# Mutations in a nanobody directed at a UPF0033 domain

The surface that this nanobody covers on its target, a UPF0033 domain-containing protein from Alphaproteobacteria, consists of β-strands and neighbouring loops. The strands present isoleucine, leucine and tyrosine side chains among polar and charged residues. All structures and binding outcomes described here are computed, not measured.

Target sequence: MQKKIMNIINLSGEVCPMTFVKTRLAIEKINYGERIKVIFDSSEAEVNVPRSLKELNHKIIEINKLDQNNFYIIIEK

Starting nanobody: QVQLVESGGGLVQAGGTLKLSCAASGSTDGIFNMAWYRQAPGKQRELVASINSNVPNRYADSVKGRFTISKDNAENTLYLRMNSLKPEDTAVYYCKALYDYYDRVRLYWGQGTQVTVSS

This is the structural model for those sequences.
């Protein structure tokens, strides 16, 4: 699954805490060393999701802002 | 790259129906998500409906049962059929596309189309 770093989980429309809950569920479904790309459309999630991922020691590779309210996070298990 | 053009907005009485269109042109093969958002005066832009491959369409709670999102893949055109319109549906409606280009996501917006629902 070289395509595993190409896995995209679109969480546009989700609100906290479901943004983080669904991100965790997506991480649980991948193998160690694999990456996912998770997309959000909430500025609240931009604060809350990275904070929660760091608190649980999840590895954030990259955060990319697409516009004022849209961003994505690349996460490695 | 990708251009999105909305149409079909207008003035309609409460209880009425409108059908919005969003024509996508350019290099559209990488589009993996399309959605309708709306922005009422003084409010933040909000998701109305989203269409994805392989998952059920998503709707804002305020429009469930009244609005239907669909896409004509042959024409690369996204639709929003809006039934039972209410004054609170008054907003500029925007088409959004998410595009997968190698390891990066790109986002495209249309110019918006005005929907005004009179009571």

Residues are numbered sequentially along each chain, without an antibody numbering scheme. Mutations are always in the binder, and each design is built on and compared with the baseline, the best design up to that point.

## Design 1: His52, Leu96, Phe102 and Asn104

Histidine goes in place of Asn52 in CDR2, while CDR3 takes leucine in place of Lys96, phenylalanine in place of Tyr102 and asparagine in place of Arg104. Asn52 and Tyr102 graze target Asn10 and Lys37, respectively. Lys96 hydrogen-bonds to target Asn70, and Arg104 forms a salt bridge with target Glu62.

This form is predicted to grip far less tightly, and no reliable complex emerges. Removing two positive side chains that have polar partners is a plausible cause.

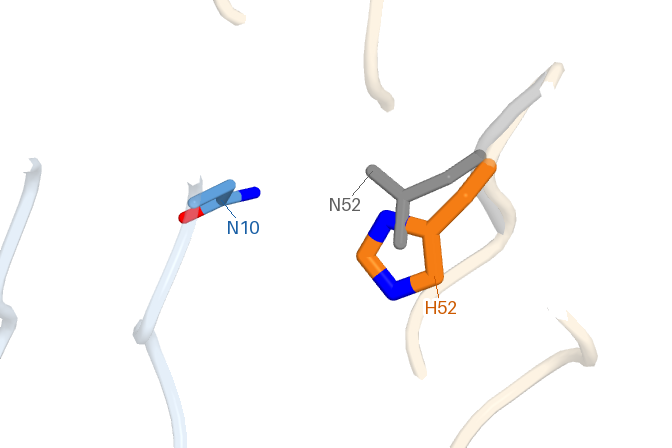
Histidine in place of Asn52 near target Asn10, overlaid on the earlier pose, with the old side chain gray, the new one orange and target residues blue. Dashes in these pictures mark polar contacts in a single prediction; a bond that most other predictions lack is treated as absent in the text.

## Design 2: Tyr100 and Pro105

CDR3 receives tyrosine in place of Asp100, which rests against target Ile8, and proline in place of Val105, which lies across target Lys37, Ile39 and Tyr72.

The pair greatly weakens predicted binding, leaving the pose uncertain. Proline may restrict the backbone unhelpfully, or tyrosine may be too bulky.

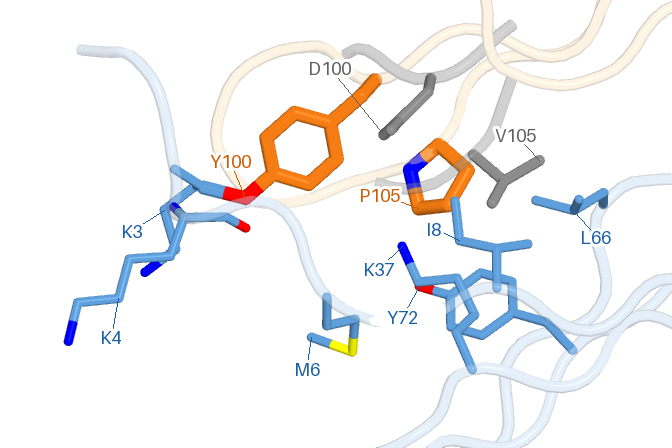
Proline in place of Val105 and tyrosine in place of Asp100, with target Ile8, Lys37 and Tyr72.

## Design 3: Gly54, Ile58 and Leu100

This design has glycine in place of Asn54 and isoleucine in place of Arg58, both in CDR2, and leucine in place of Asp100. Asn54 has no lasting contact, and Asp100 meets target Ile8. Arg58 lies along target Gly13 and Glu14, forming a salt bridge with the latter and a hydrogen bond to the Ser12 backbone, but it also approaches the target's positive Lys22.

The binder is a stronger predicted hit and becomes the baseline. Neither Gly54 nor Ile58 engages the target, while Leu100 keeps the Ile8 contact. A hydrocarbon probably suits that isoleucine better than a carboxylate does, and relief of repulsion from Lys22 may offset the lost salt bridge.

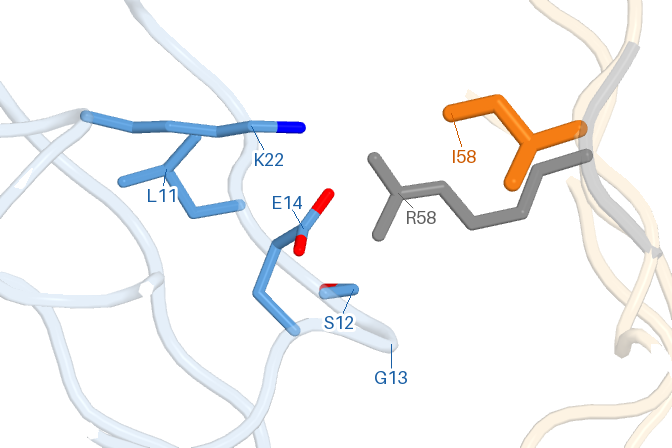
Isoleucine in place of Arg58, with target Ser12, Gly13, Glu14 and Lys22.

## Design 4: Val33 and Leu105

Valine goes in place of Asn33, a CDR1 residue that now only brushes target Asn10, and leucine in place of Val105, which covers target Lys37, Ile39 and Tyr72.

The computed verdict is strongly detrimental, with no dependable pose. Leucine preserves hydrophobicity but alters shape, so the fit at 105 may be exacting, although Val33 could also be responsible.

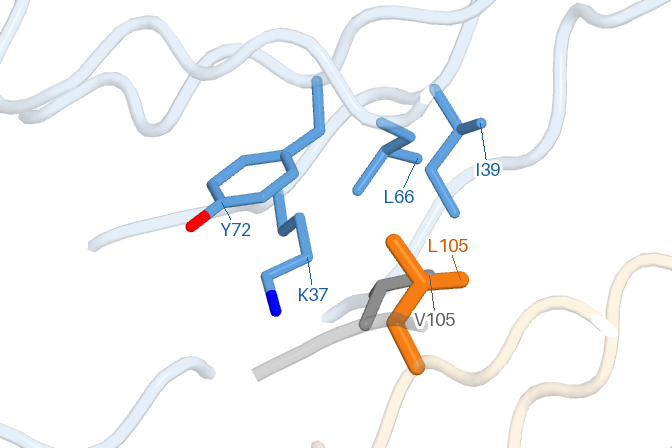
Leucine in place of Val105, with target Lys37, Ile39, Leu66 and Tyr72.

## Design 5: Ser32, Ala98, Ile103 and Phe107

CDR1 takes serine in place of Phe32, which contacts target Ile8 and Ile39. CDR3 takes alanine in place of Leu98, isoleucine in place of Asp103 and phenylalanine in place of Leu107. Leu98 touches target Ile39, the Asp103 backbone hydrogen-bonds to target Lys37, and Leu107 rests on target Leu66 and Asn70.

This form is expected to hold the target far less tightly, and its placement is unresolved. Shrinking both Phe32 and Leu98 probably strips hydrophobic cover from the target's isoleucines.

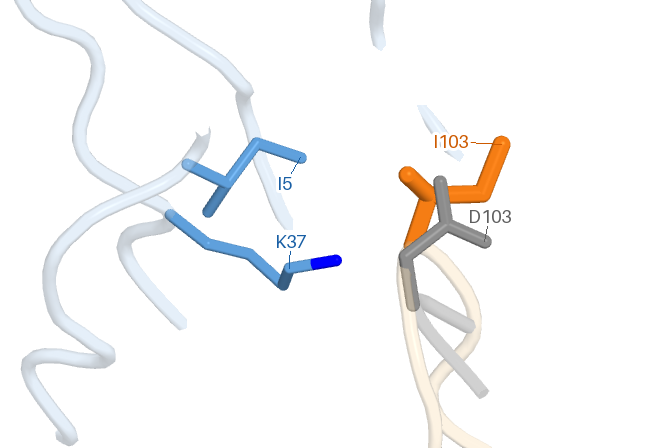
Isoleucine in place of Asp103, overlaid on the earlier pose, with target Ile5 and Lys37.

## Design 6: Asn54, Asp100 and Thr106

Asparagine in place of Gly54 and aspartate in place of Leu100 restore starting residues, alongside threonine in place of Arg106 in CDR3. Of the outgoing residues, only Leu100 steadily touches the target, at Ile8.

These mutations sharply weaken modelled binding. Asp100 still meets Ile8 and adds a salt bridge to target Lys37, while the bridge from binder Arg104 to target Glu62 disappears. Asn54 and Thr106 make no stable contact. The result is consistent with a preference for leucine beside Ile8, even over a new ion pair.

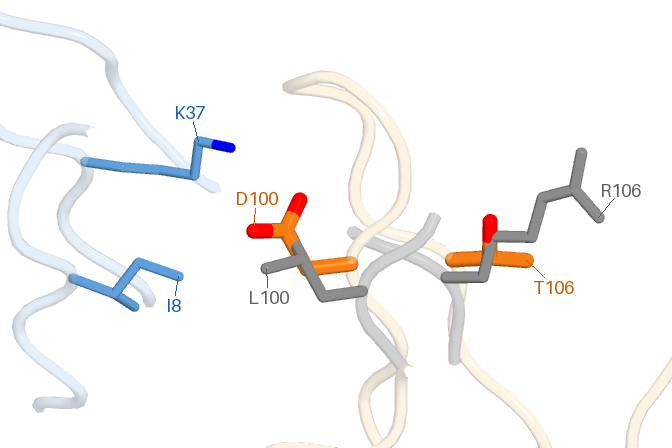
Aspartate in place of Leu100 and threonine in place of Arg106, with target Ile8 and Lys37.

## Design 7: Asp57 and Lys58

CDR2 receives aspartate in place of Asn57 and lysine in place of Ile58. Neither outgoing residue has a persistent target contact.

This binder is a stronger hit in the prediction and becomes the baseline. Asp57 stays out of contact, but Lys58 forms a salt bridge with target Glu14. Lysine seems to recover the original arginine's charge pairing without its close approach to target Lys22, though a contribution from Asp57 cannot be excluded.

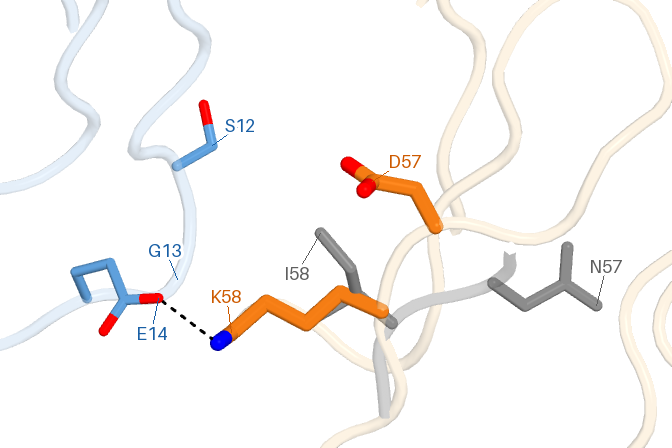
Lysine in place of Ile58 and aspartate in place of Asn57, with target Ser12, Gly13 and Glu14.

## Design 8: Glu55 and Asp102

Glutamate goes in place of Val55 in CDR2, and aspartate in place of Tyr102. Neither position is in steady contact with the target.

The predicted effect is inconsequential, so the baseline stands. Both acids remain unengaged, which probably explains their tolerance. Binder Asp103 gains a salt bridge with target Lys37, without evident benefit.

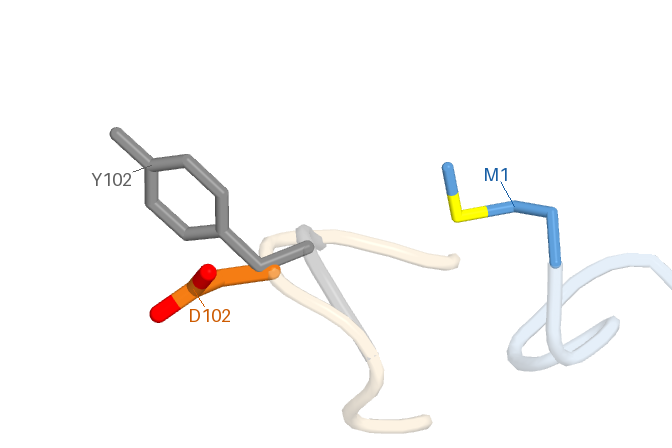
Aspartate in place of Tyr102, with target Met1.

## Design 9: Ile28, Glu55 and Asp102

Isoleucine in place of Thr28, in CDR1, joins glutamate in place of Val55 and aspartate in place of Tyr102. None of the original residues holds the target.

This form is predicted to grip about as tightly as the baseline, which is retained. The new side chains find no partners, and the bridge from binder Asp103 to target Lys37 reappears. Comparison with design 8 suggests that Ile28 adds little.

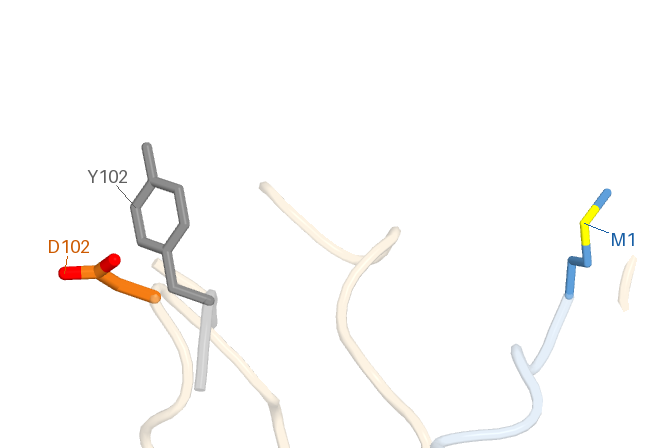
Aspartate in place of Tyr102 in this design, with target Met1.

## Design 10: Val102, Gln103, Leu105 and Met107

CDR3 takes valine in place of Tyr102, glutamine in place of Asp103, leucine in place of Val105 and methionine in place of Leu107. Tyr102 is unengaged, the Asp103 backbone bonds to target Lys37, and Leu107 contacts target Leu66 and Asn70. Val105 touches target Lys37, Ile39 and Tyr72, also making a backbone hydrogen bond to that tyrosine.

The combination greatly weakens computed binding and yields no trustworthy arrangement. Leu105 is shared with design 4, which makes it a suspect without isolating it.

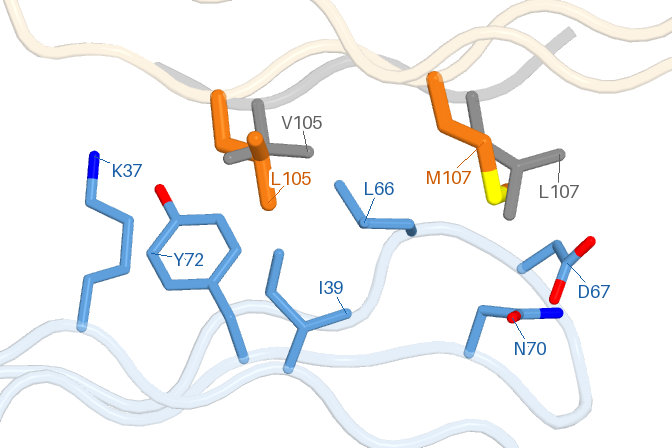
Leucine in place of Val105 and methionine in place of Leu107, with target Ile39, Leu66, Asn70 and Tyr72.

## Design 11: Met32, Phe102 and Pro103

The mutations are methionine in place of Phe32, phenylalanine in place of Tyr102 and proline in place of Asp103. Phe32 covers target Ile8 and Ile39, Tyr102 lacks a partner, and Asp103 bonds through its backbone to target Lys37.

The binder is a far weaker predicted hit, with an uncertain pose. Flexible methionine may substitute poorly for a flat ring, and proline could disturb the backbone bond.

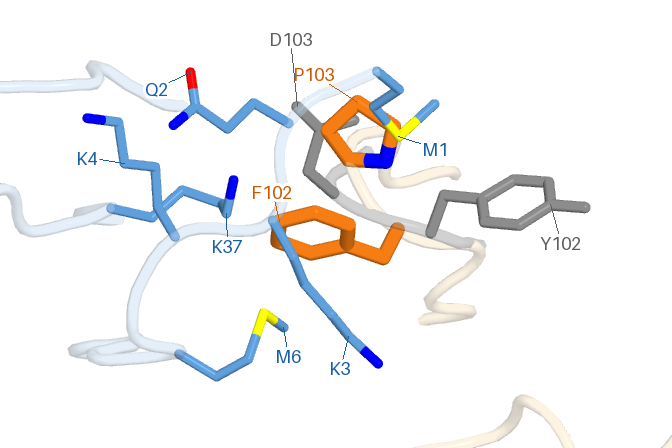
Phenylalanine in place of Tyr102 and proline in place of Asp103, overlaid on the earlier pose, with target Lys3, Lys4 and Lys37.

## Design 12: Met32 and Met100

Methionine goes in place of both Phe32 and Leu100. Each original side chain touches target Ile8, and Phe32 also reaches Ile39.

The modelled verdict is strongly detrimental, and the complex cannot be placed reliably. Both positions remain nonpolar, suggesting that shape or rigidity matters here as well as hydrophobicity.

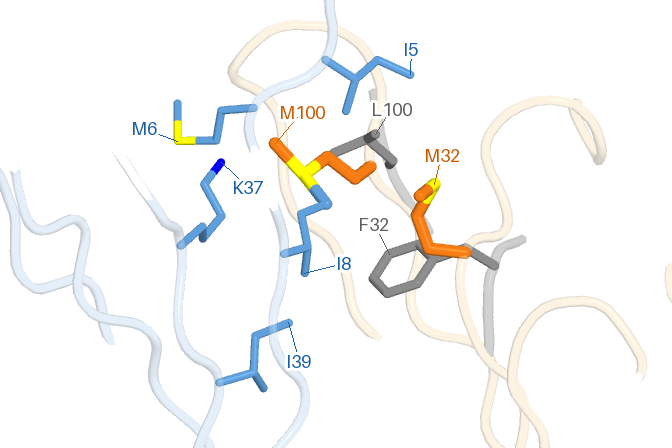
Methionine in place of Leu100 and Phe32, with target Ile5, Ile8 and Ile39.

## Design 13: Glu58 and Gly98

This design has glutamate in place of Lys58, the salt-bridge partner of target Glu14, and glycine in place of Leu98, which rests on target Ile39.

This form is predicted to grip far more loosely, without a settled pose. Glutamate would face a like charge, and glycine leaves no side chain to cover Ile39. Either could account for the loss.

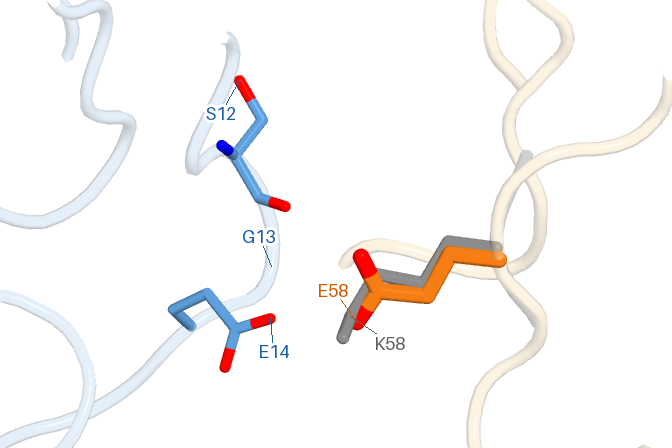
Glutamate in place of Lys58, overlaid on the earlier pose, with target Ser12, Gly13 and Glu14.

## Design 14: Leu33, Arg98, His105 and Leu106

Leucine goes in place of Asn33 and Arg106, which skim target Asn10 and Leu66, respectively. Arginine goes in place of Leu98, beside target Ile39, and histidine in place of Val105, which contacts target Lys37, Ile39 and Tyr72.

Together they greatly weaken expected binding, and no credible pose results. Larger, polar side chains at 98 and 105 probably suit the nonpolar patch around Ile39 poorly.

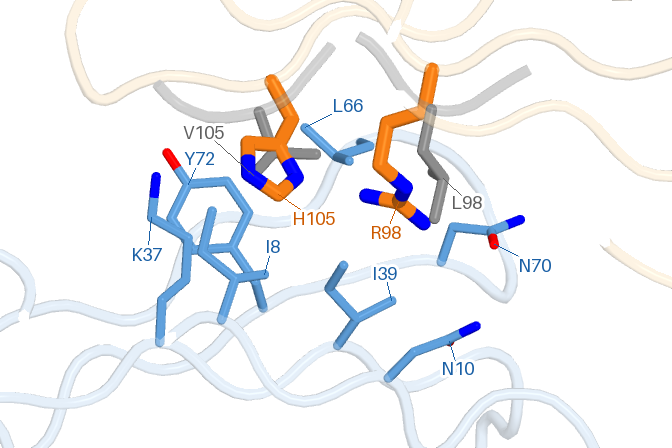
Histidine in place of Val105 and arginine in place of Leu98, with target Lys37, Ile39 and Tyr72.

## Design 15: His32 and Gly33

CDR1 receives histidine in place of Phe32, which lies against target Ile8 and Ile39, and glycine in place of Asn33, which lightly touches target Asn10.

The binder is a much weaker computed hit, and its pose shifts. His32 merely grazes Asn10, and Gly33 is out of contact. Binder Asn52 and Val55 now meet target Ser12 and Glu14, while Lys58 trades Glu14 for target Asp41. Framework Tyr37 loses its hydrogen bond to Asp41, and Leu47 leaves target Gly13. Phe32 may therefore help fix the binder's orientation.

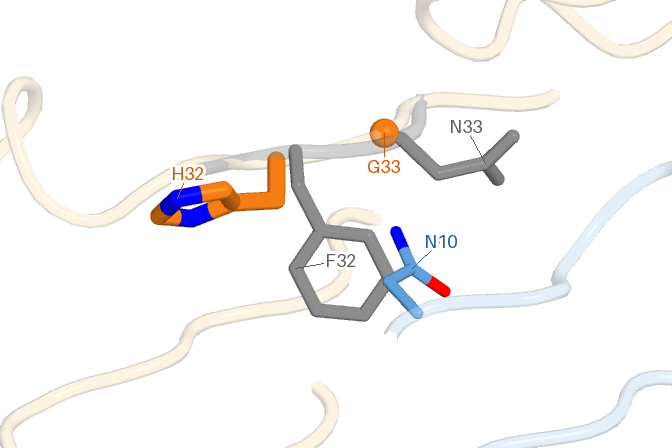
Histidine in place of Phe32 and glycine in place of Asn33 near target Asn10, with the old binder overlaid on the new pose.

## Design 16: Glu55, Arg99, Asp102 and Thr106

Glutamate in place of Val55 and aspartate in place of Tyr102 are combined with arginine in place of Tyr99, in CDR3, and threonine in place of Arg106. Only Arg106 touches the target, marginally, at Leu66.

The predicted verdict is beneficial, and this becomes the baseline. Thr106 skims Leu66, and the other new residues remain unengaged. Binder Phe32 now also reaches target Ile5, and Asn52 rests against and hydrogen-bonds to target Asn10, while Val105 loses target Lys37 and Ile39. Since Glu55 and Asp102 were neutral together, Arg99, Thr106 or the combination may act indirectly; the mutated residues' own contacts do not explain the gain.

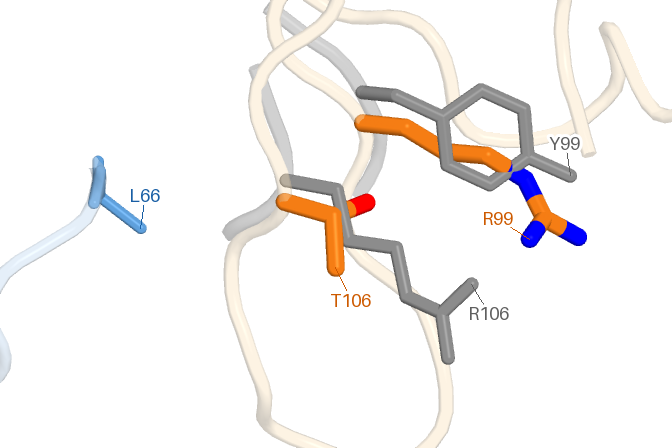
Threonine in place of Arg106 and arginine in place of Tyr99, with target Leu66.

## Design 17: Met32, Leu34 and Asn105

The mutations are methionine in place of Phe32, leucine in place of Met34 in CDR1, and asparagine in place of Val105. Phe32 spans target Ile5, Ile8 and Ile39, and Met34 is unengaged. Val105 rests on target Tyr72 and hydrogen-bonds to it through the backbone.

This form is predicted to grip far less tightly, with no reliable pose. Losing the ring at 32 and placing a polar amide against Tyr72 are both plausible causes.

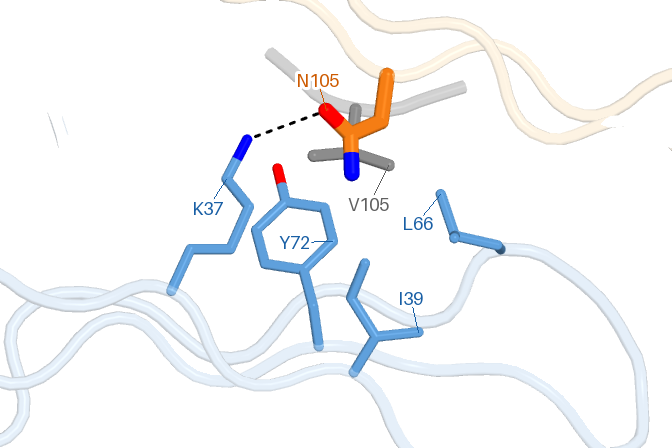
Asparagine in place of Val105, with target Lys37, Ile39, Leu66 and Tyr72.

## The resulting binder and what the target favors

Design 16 is the best overall, with a confidently modelled interface and far better predicted binding than the start. It carries Gly54, Glu55, Asp57, Lys58, Arg99, Leu100, Asp102 and Thr106.

Final nanobody: QVQLVESGGGLVQAGGTLKLSCAASGSTDGIFNMAWYRQAPGKQRELVASINSGEPDKYADSVKGRFTISKDNAENTLYLRMNSLKPEDTAVYYCKALRLYDDRVTLYWGQGTQVTVSS

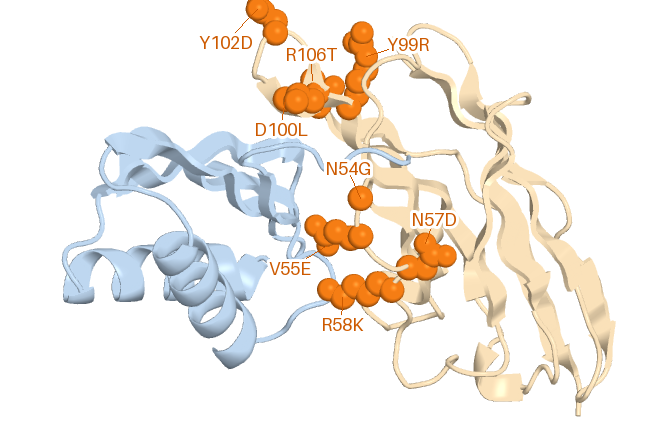
The final complex, with the target pale blue, the binder pale orange and side chains that differ from the start as orange spheres.

The predictions favor closely fitted hydrophobic side chains over the target's strands: Phe32 against target Ile5, Ile8 and Ile39, Leu98 against Ile39, Leu100 against Ile8, Val105 against Tyr72, and Leu107 against Leu66 and Asn70. Every design that alters 32, 98, 105 or 107 fares far worse, although each includes other mutations.

Around this core, the models favor lysine at binder position 58, pairing with target Glu14 and bonding to the Ser12 backbone. Binder Tyr37, Asn52, Ser53, Lys96 and Trp109 hydrogen-bond to target Asp41, Asn10, the Lys3 backbone, Asn70 and Asp67, respectively, and binder Asp103 pairs with target Lys37. Binder positions 28, 55 and 102 appear tolerant.

The predictions argue against shrinking the hydrophobic core or making it polar, placing an acid opposite target Glu14 or Ile8, and introducing proline at binder positions 103 or 105. Even conservative changes, such as methionine at 32 or leucine at 105, appear only in designs predicted to bind far more weakly.